# A nanobody interface with ribonuclease VapC

The starting design is a nanobody (VHH) that lays all three CDR loops across a mostly helical face of ribonuclease VapC from Myxococcota.

Target sequence: MFLVDTNIVSELPRPRPAMEVVRWLQRQPIIMLSVISVEELAFGVARAPVNRRAKLARWLDDLVEAARIVEVTEPIARAAGELRAAREIAGRRVAQADMLIAATALVHGFSLVTRNVRDFVECGVALIDPFED

Starting nanobody: EVQLVESGGGLVQPGGSLRLSCTASGMTFVFLEMGWYRQAPGNQRELAATISMGGWTNYADSVKGRFTISRDKNTVYLQMNSLKPEDTAVYYCHLLRPSRSGGEIDYWGQGTQVTVSS

A model of the two together, with the target as the first chain:
Amino acid sequence: MFLVDTNIVSELPRPRPAMEVVRWLQRQPIIMLSVISVEELAFGVARAPVNRRAKLARWLDDLVEAARIVEVTEPIARAAGELRAAREIAGRRVAQADMLIAATALVHGFSLVTRNVRDFVECGVALIDPFED
Amino acid sequence: EVQLVESGGGLVQPGGSLRLSCTASGMTFVFLEMGWYRQAPGNQRELAATISMGGWTNYADSVKGRFTISRDKNTVYLQMNSLKPEDTAVYYCHLLRPSRSGGEIDYWGQGTQVTVSS
Repeated sequence: MFLVDTNIVSELPRPRPAMEVVRWLQRQPIIMLSVISVEELAFGVARAPVNRRAKLARWLDDLVEAARIVEVTEPIARAAGELRAAREIAGRRVAQADMLIAATALVHGFSLVTRNVRDFVECGVALIDPFED
Repeated sequence: EVQLVESGGGLVQPGGSLRLSCTASGMTFVFLEMGWYRQAPGNQRELAATISMGGWTNYADSVKGRFTISRDKNTVYLQMNSLKPEDTAVYYCHLLRPSRSGGEIDYWGQGTQVTVSS
């Protein structure tokens, strides 16, 4: 099972999305997203140029309707806090959102699909970058 | 199996309007491009309008300002206003997706006739 990071699905509404990403997503029976990714996408849509907002909002609605949205449960939140503390102790600063997404994948036993492999190194989650295919 | 079903063609007077629709079944909403091509008798099939997942559009010069393409999930619409006799053609729905073997694969509808005649 694959949890898809925000930066992978955000490729889709671009004028010329990377074919590798589109092909990879088409092979999946369902797109699985963290609820945290929905927050990040909604933020991006709200900040988009005015002439693009309605079209991107419609795209986001389509994505959310077609995807399985994975919620942040109490065990996921605990795991995310532990990951964030461990990485800070190791001298790394990582975004809270990234740790919530990584913890979601860990608790469910999912592989995380992302372009930002470096942000998730040493989190204990299996990583896939469709651009390296 | 991906299938494209078009509707909305017909006979209309010059200056009139028609709205074509095309629904793609057998796929998720993930694709490279959807749109409409047209073919008049004796001519090659030519692009009329295309739209991407993010709503990026492209139009042939001959239809700019008169045709508007839009999308709702797997259904694409072509609003054709101010129709001219030159717009008479079979209009084909088109879907572009990546192929399994690398590269791209085209899917075509069966076509719907648009006739603009006084």

Residues are numbered sequentially along each chain, not by an antibody scheme. All structures are models, and the effects on binding are computed from them rather than measured.

In CDR1, F29 rests on target D62, L63 and A66, V30 on target L12, V22 and Q26, and L32 on target V22. CDR2 sets M53 against target L12 and W56 against target P15 and R52, while the backbones of G54 and G55 hydrogen-bond to target R52 and K55, respectively. In CDR3, P98 lies along the target helix from M19 to Q26. Framework R71 and K73 form salt bridges with target D62 and E65.

Each step is made on, and compared with, the current lead, which is initially this design.

## Across the three loops

Step 1, F31W+M53D, is predicted to weaken binding greatly. Binder F31 only grazes target V22 and Q26, whereas M53 packs against target L12. A charged aspartate probably suits that leucine poorly, but the variant has no reliable pose, and the bulkier W31 may share the blame.

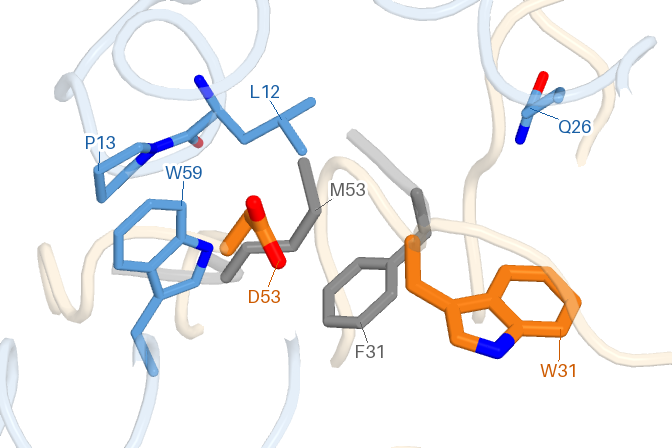
F31W+M53D laid onto the earlier pose near target L12, P13, Q26 and W59, with old side chains gray, new ones orange and target residues blue. Here and below, any dashes link polar atoms that lie close in one sampled model; a bond that most other predictions lack is treated as absent in the text.

Step 2 tries G54D+R100Y, and the predicted effect is strongly negative. In the current lead, the G54 backbone bonds to target R52, and R100 brushes target R23 and R27. The variant cannot be placed with confidence. Glycine may permit a CDR2 turn that other residues strain, though G54D is not tested alone.

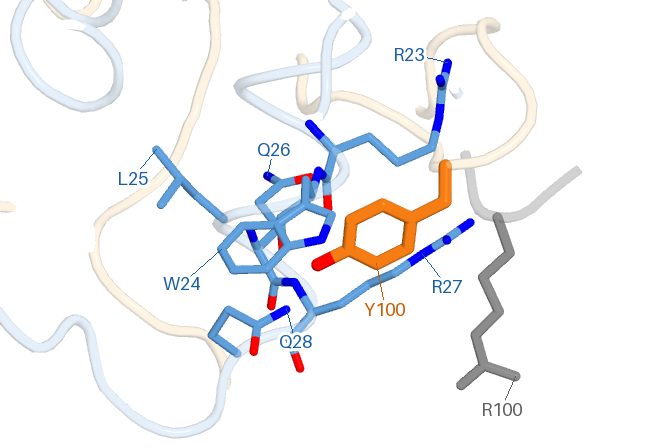
R100Y overlaid on the earlier pose, beside target R23, Q26 and R27.

In step 3, W56Q+P98H is predicted to destabilize the complex severely. Both changes replace well-connected residues: W56 adds a hydrogen bond to the target P13 backbone to its packing, and P98 covers target M19, V22, R23 and Q26. More polar replacements plausibly pack less well, but their contacts are uncertain.

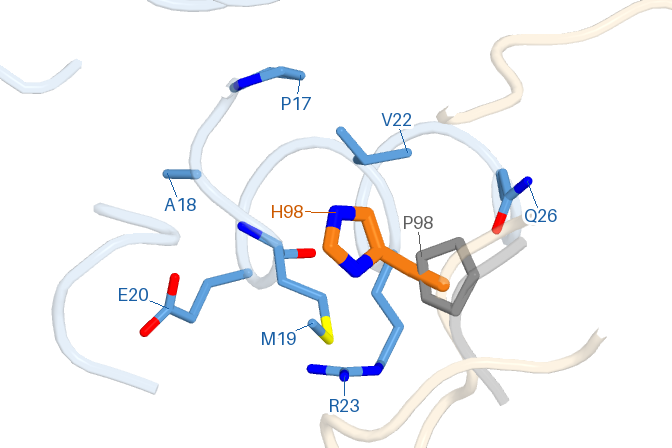
P98H on the earlier pose, with target M19, V22, R23 and Q26.

Step 4, P98L, is predicted to strengthen binding, and the variant becomes the current lead. Leucine keeps the packing on target M19, V22 and R23 and makes a backbone hydrogen bond to target Q26. Unlike proline, it has a backbone NH and more freedom to adjust, which may explain the gain. Nearby, binder F29 reaches target I31, V30 trades target V22 for L25, and L32 picks up target M19 as E104 loses it.

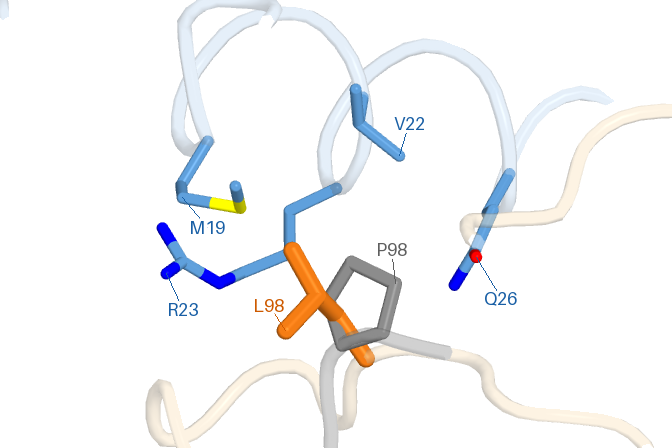
P98L against target M19, V22, R23 and Q26.

## CDR1 and CDR2 around target L12 and R52

Step 5 makes M53I, which is predicted to diminish binding. Isoleucine still touches target L12 and adds target W59, while binder W56 gains target R14. These extra contacts do not explain the loss; perhaps flexible, unbranched methionine fits more comfortably. M53 stays.

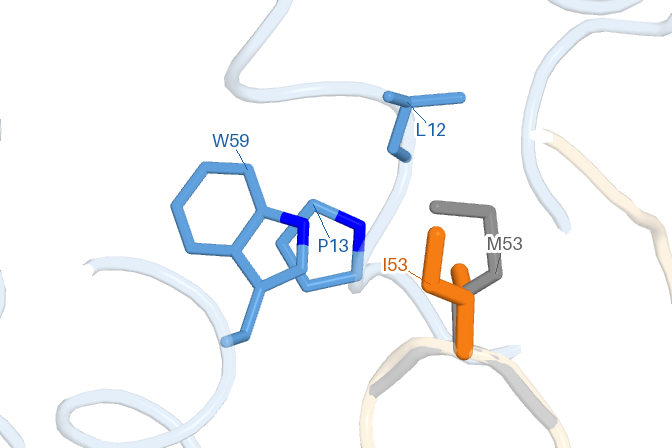
M53I beside target L12, P13 and W59.

For step 6, F29N+F31E+L98I, the predicted effect is sharply negative. Beforehand, F29 sits among hydrophobic target I31, L63 and A66, F31 skims target Q26, and L98 lies on the helix. No dependable pose emerges afterward. Losing the F29 ring is one plausible cause, inseparable from the other changes.

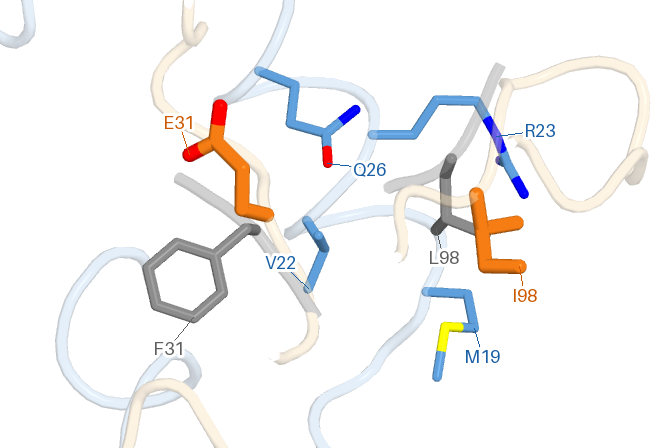
L98I and F31E superimposed on the earlier pose, near target M19, V22, R23 and Q26.

Step 7, V30I+G54Y+W56T, is predicted to weaken binding substantially. It enlarges V30, which contacts target L12, L25 and Q26, puts a ring on the glycine bonded to target R52, and removes the tryptophan covering target P15. The new arrangement is unresolved, so crowding and lost packing are only possibilities.

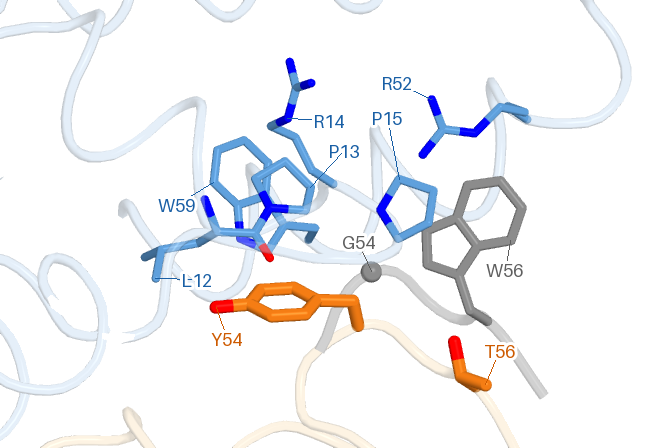
G54Y and W56T with target P13, P15, R52 and W59.

With F31L+G54R, step 8 is predicted to destabilize the complex heavily. Binder F31 hardly meets target Q26, so suspicion falls on G54R, which could stiffen the turn and brings positive charge toward target R52. There is no trustworthy pose to confirm this.

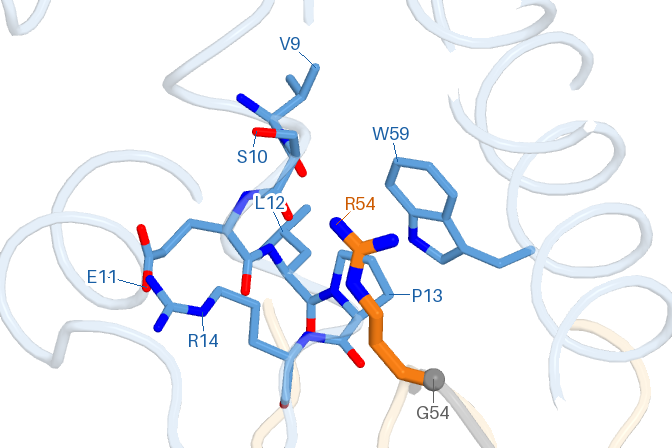
G54R placed on the earlier pose, near target L12, P13, R14 and W59.

Step 9 pairs G54I+W56D and is predicted to diminish binding greatly. The model finds no convincing placement. Branched isoleucine may distort the backbone that bonds to target R52, and aspartate offers neither the broad ring of W56 nor its hydrogen-bond donor for target P13.

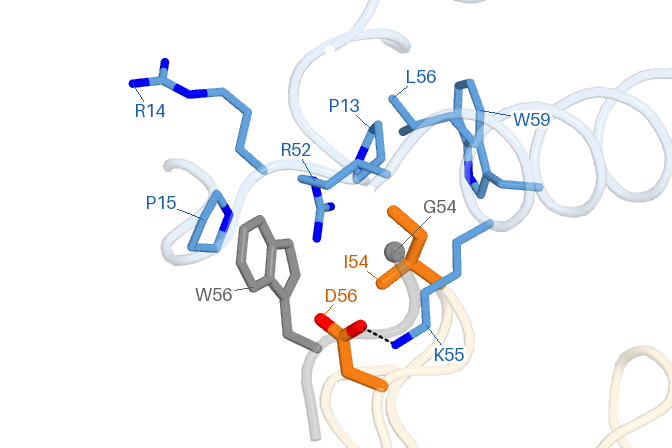
G54I+W56D among target P13, P15, R52 and K55.

## The target helix from M19 to R27

Step 10, R97L+R100D+E104K, is predicted to boost binding, and all three changes enter the current lead. L97 packs on target Q26 as the arginine did. R100 lay against target R27, whereas D100 only skirts target R23 and R27. K104 lightly touches target M19, where E104 had no lasting contact. Removing positive charge near the target arginines is a likely benefit, though no single change can claim it.

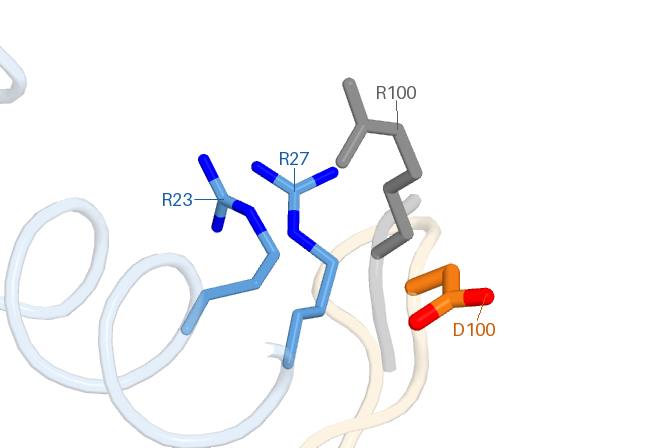
R100D next to target R23 and R27.

In step 11, L32K has a negative predicted effect. Leucine packs against target M19 and V22, while lysine holds no steady contact. This nonpolar patch appears to need a hydrophobic partner, and L32 is retained.

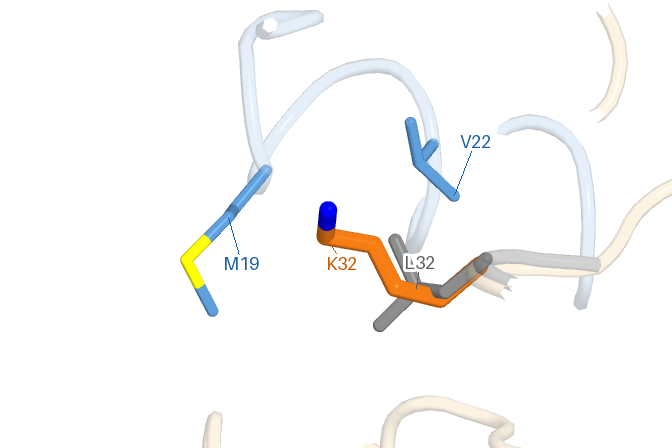
L32K with target M19 and V22.

## Loop contacts on both target helices

Step 12, F29R+G54R, is predicted to weaken binding drastically. It replaces the ring lying on target D62, L63 and A66, along with the glycine bonded to target R52. The new contacts cannot be assigned, but arginine seems ill matched to both a partly hydrophobic site and a positive one.

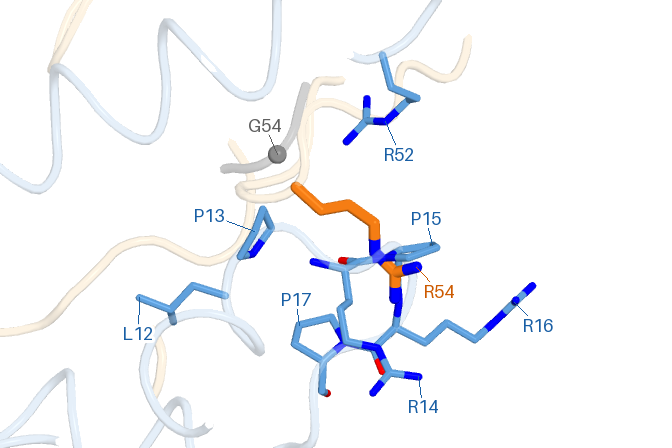
G54R mapped onto the earlier pose, by target P13, R14, P15 and R52.

Step 13 introduces F29M+M53A, with a strongly negative predicted effect. M29 keeps the contacts with target D62, L63 and A66, but A53 scarcely reaches target L12 and W59. Lost packing on L12 is the most visible explanation, although methionine may also fill the F29 site less well.

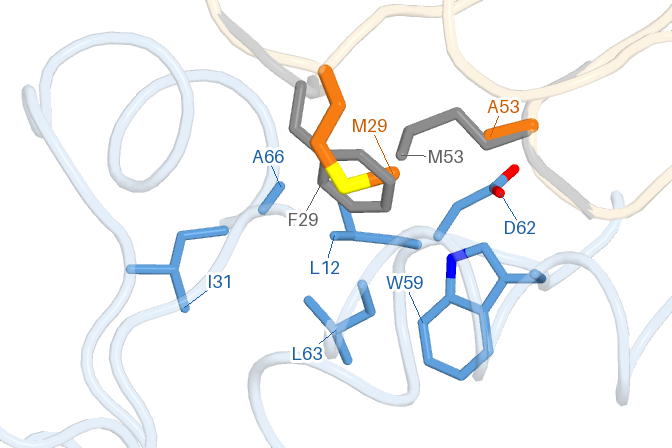
F29M+M53A with target L12, W59, D62, L63 and A66.

G54D+L98Y+D100N, step 14, is predicted to destabilize the complex greatly. The variant settles into no clear pose. It loses the glycine at target R52, puts a large ring where leucine fits against target M19, V22 and R23, and removes a negative charge near target R27. Any of these could contribute.

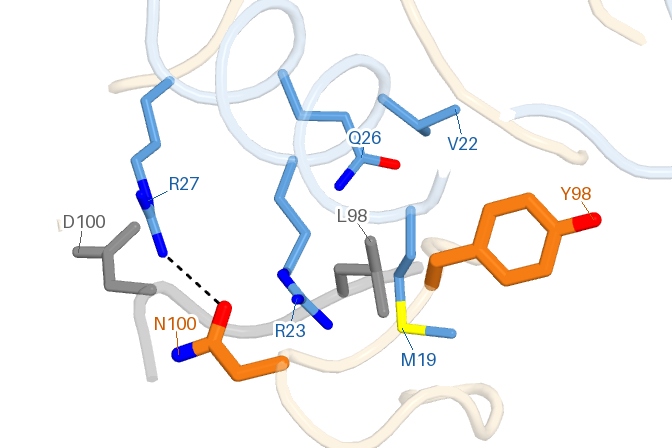
L98Y and D100N along target M19, V22, R23, Q26 and R27.

Step 15, V30L+L97R+K104D, is predicted to diminish binding sharply. L30 still meets target L12, L25 and Q26, R97 still meets target Q26, and D104 loses only a faint touch on target M19. Such similar contacts do not account for so large a drop.

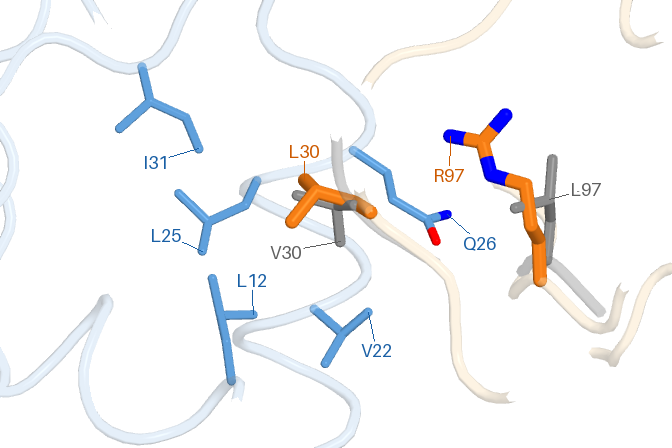
V30L and L97R near target L12, L25 and Q26.

In step 16, L32M+W56E+S99Y is predicted to weaken binding severely. In the current lead, L32 covers target M19 and V22, W56 engages target P13, P15 and R52, and S99 grazes target R23. The variant's placement is unreliable. Losing the tryptophan is a reasonable suspect, as in steps 3, 7 and 9.

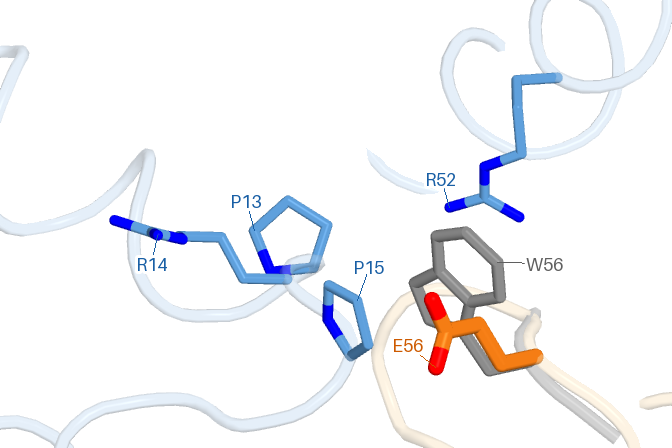
W56E set onto the earlier pose, beside target P13, R14, P15 and R52.

Step 17, G55Y+L98V, is predicted to stabilize the complex, and both changes are kept. Binder G55 offered only a backbone hydrogen bond to target K55. Y55 instead packs on target K55, R58 and W59 and hydrogen-bonds to target D62, while V98 preserves the leucine's contacts. The tyrosine looks like the main contributor, but it is not isolated.

Elsewhere, binder D100 gains a backbone hydrogen bond to target R23, and K104 settles on target M19 as L32 leaves it. Binder D72 no longer sits close to the like-charged target D62.

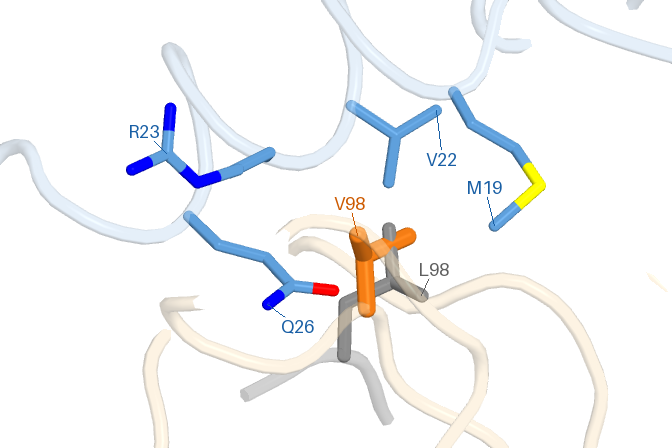
L98V against target M19, V22, R23 and Q26.

## What this VapC surface wants

The best design overall carries G55Y+R97L+P98V+R100D+E104K and is predicted to bind far more strongly than the starting nanobody.

Final nanobody: EVQLVESGGGLVQPGGSLRLSCTASGMTFVFLEMGWYRQAPGNQRELAATISMGYWTNYADSVKGRFTISRDKNTVYLQMNSLKPEDTAVYYCHLLLVSDSGGKIDYWGQGTQVTVSS

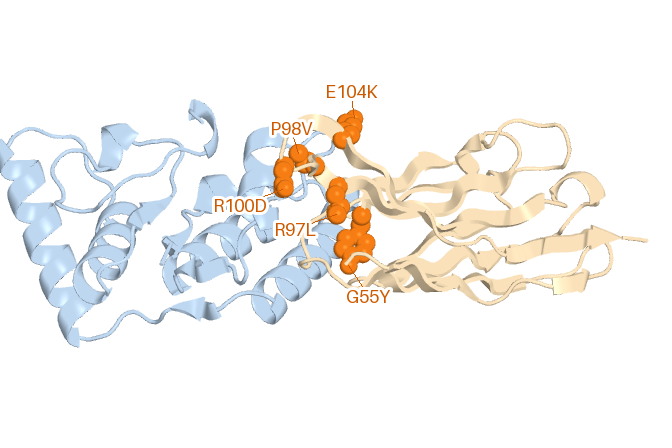
The whole final complex, with the target pale blue, the binder pale orange and side chains that differ from the start as orange spheres.

The predictions favor a hydrophobic center: binder F29 on target I31, L63 and A66, V30 and L32 around target V22, and methionine at 53 on target L12. Binder position 98 does well with leucine or valine, combining helix packing with a backbone bond to target Q26.

In CDR2, they favor G54 followed by aromatic Y55 and W56. Every variant replacing G54 or W56 fares much worse, although each also carries other changes.

At the rim, the favored design complements the target's charges, with salt bridges from binder D100, R71 and K73 to target R27, D62 and E65, respectively. Binder L97 and K104 add packing on target Q26 and M19.

The models argue against lysine at binder position 32 and isoleucine at 53. Less directly, they discourage polar or charged residues in the hydrophobic center, a short side chain at 53, rings at 98, and positive charge facing target R23 and R27.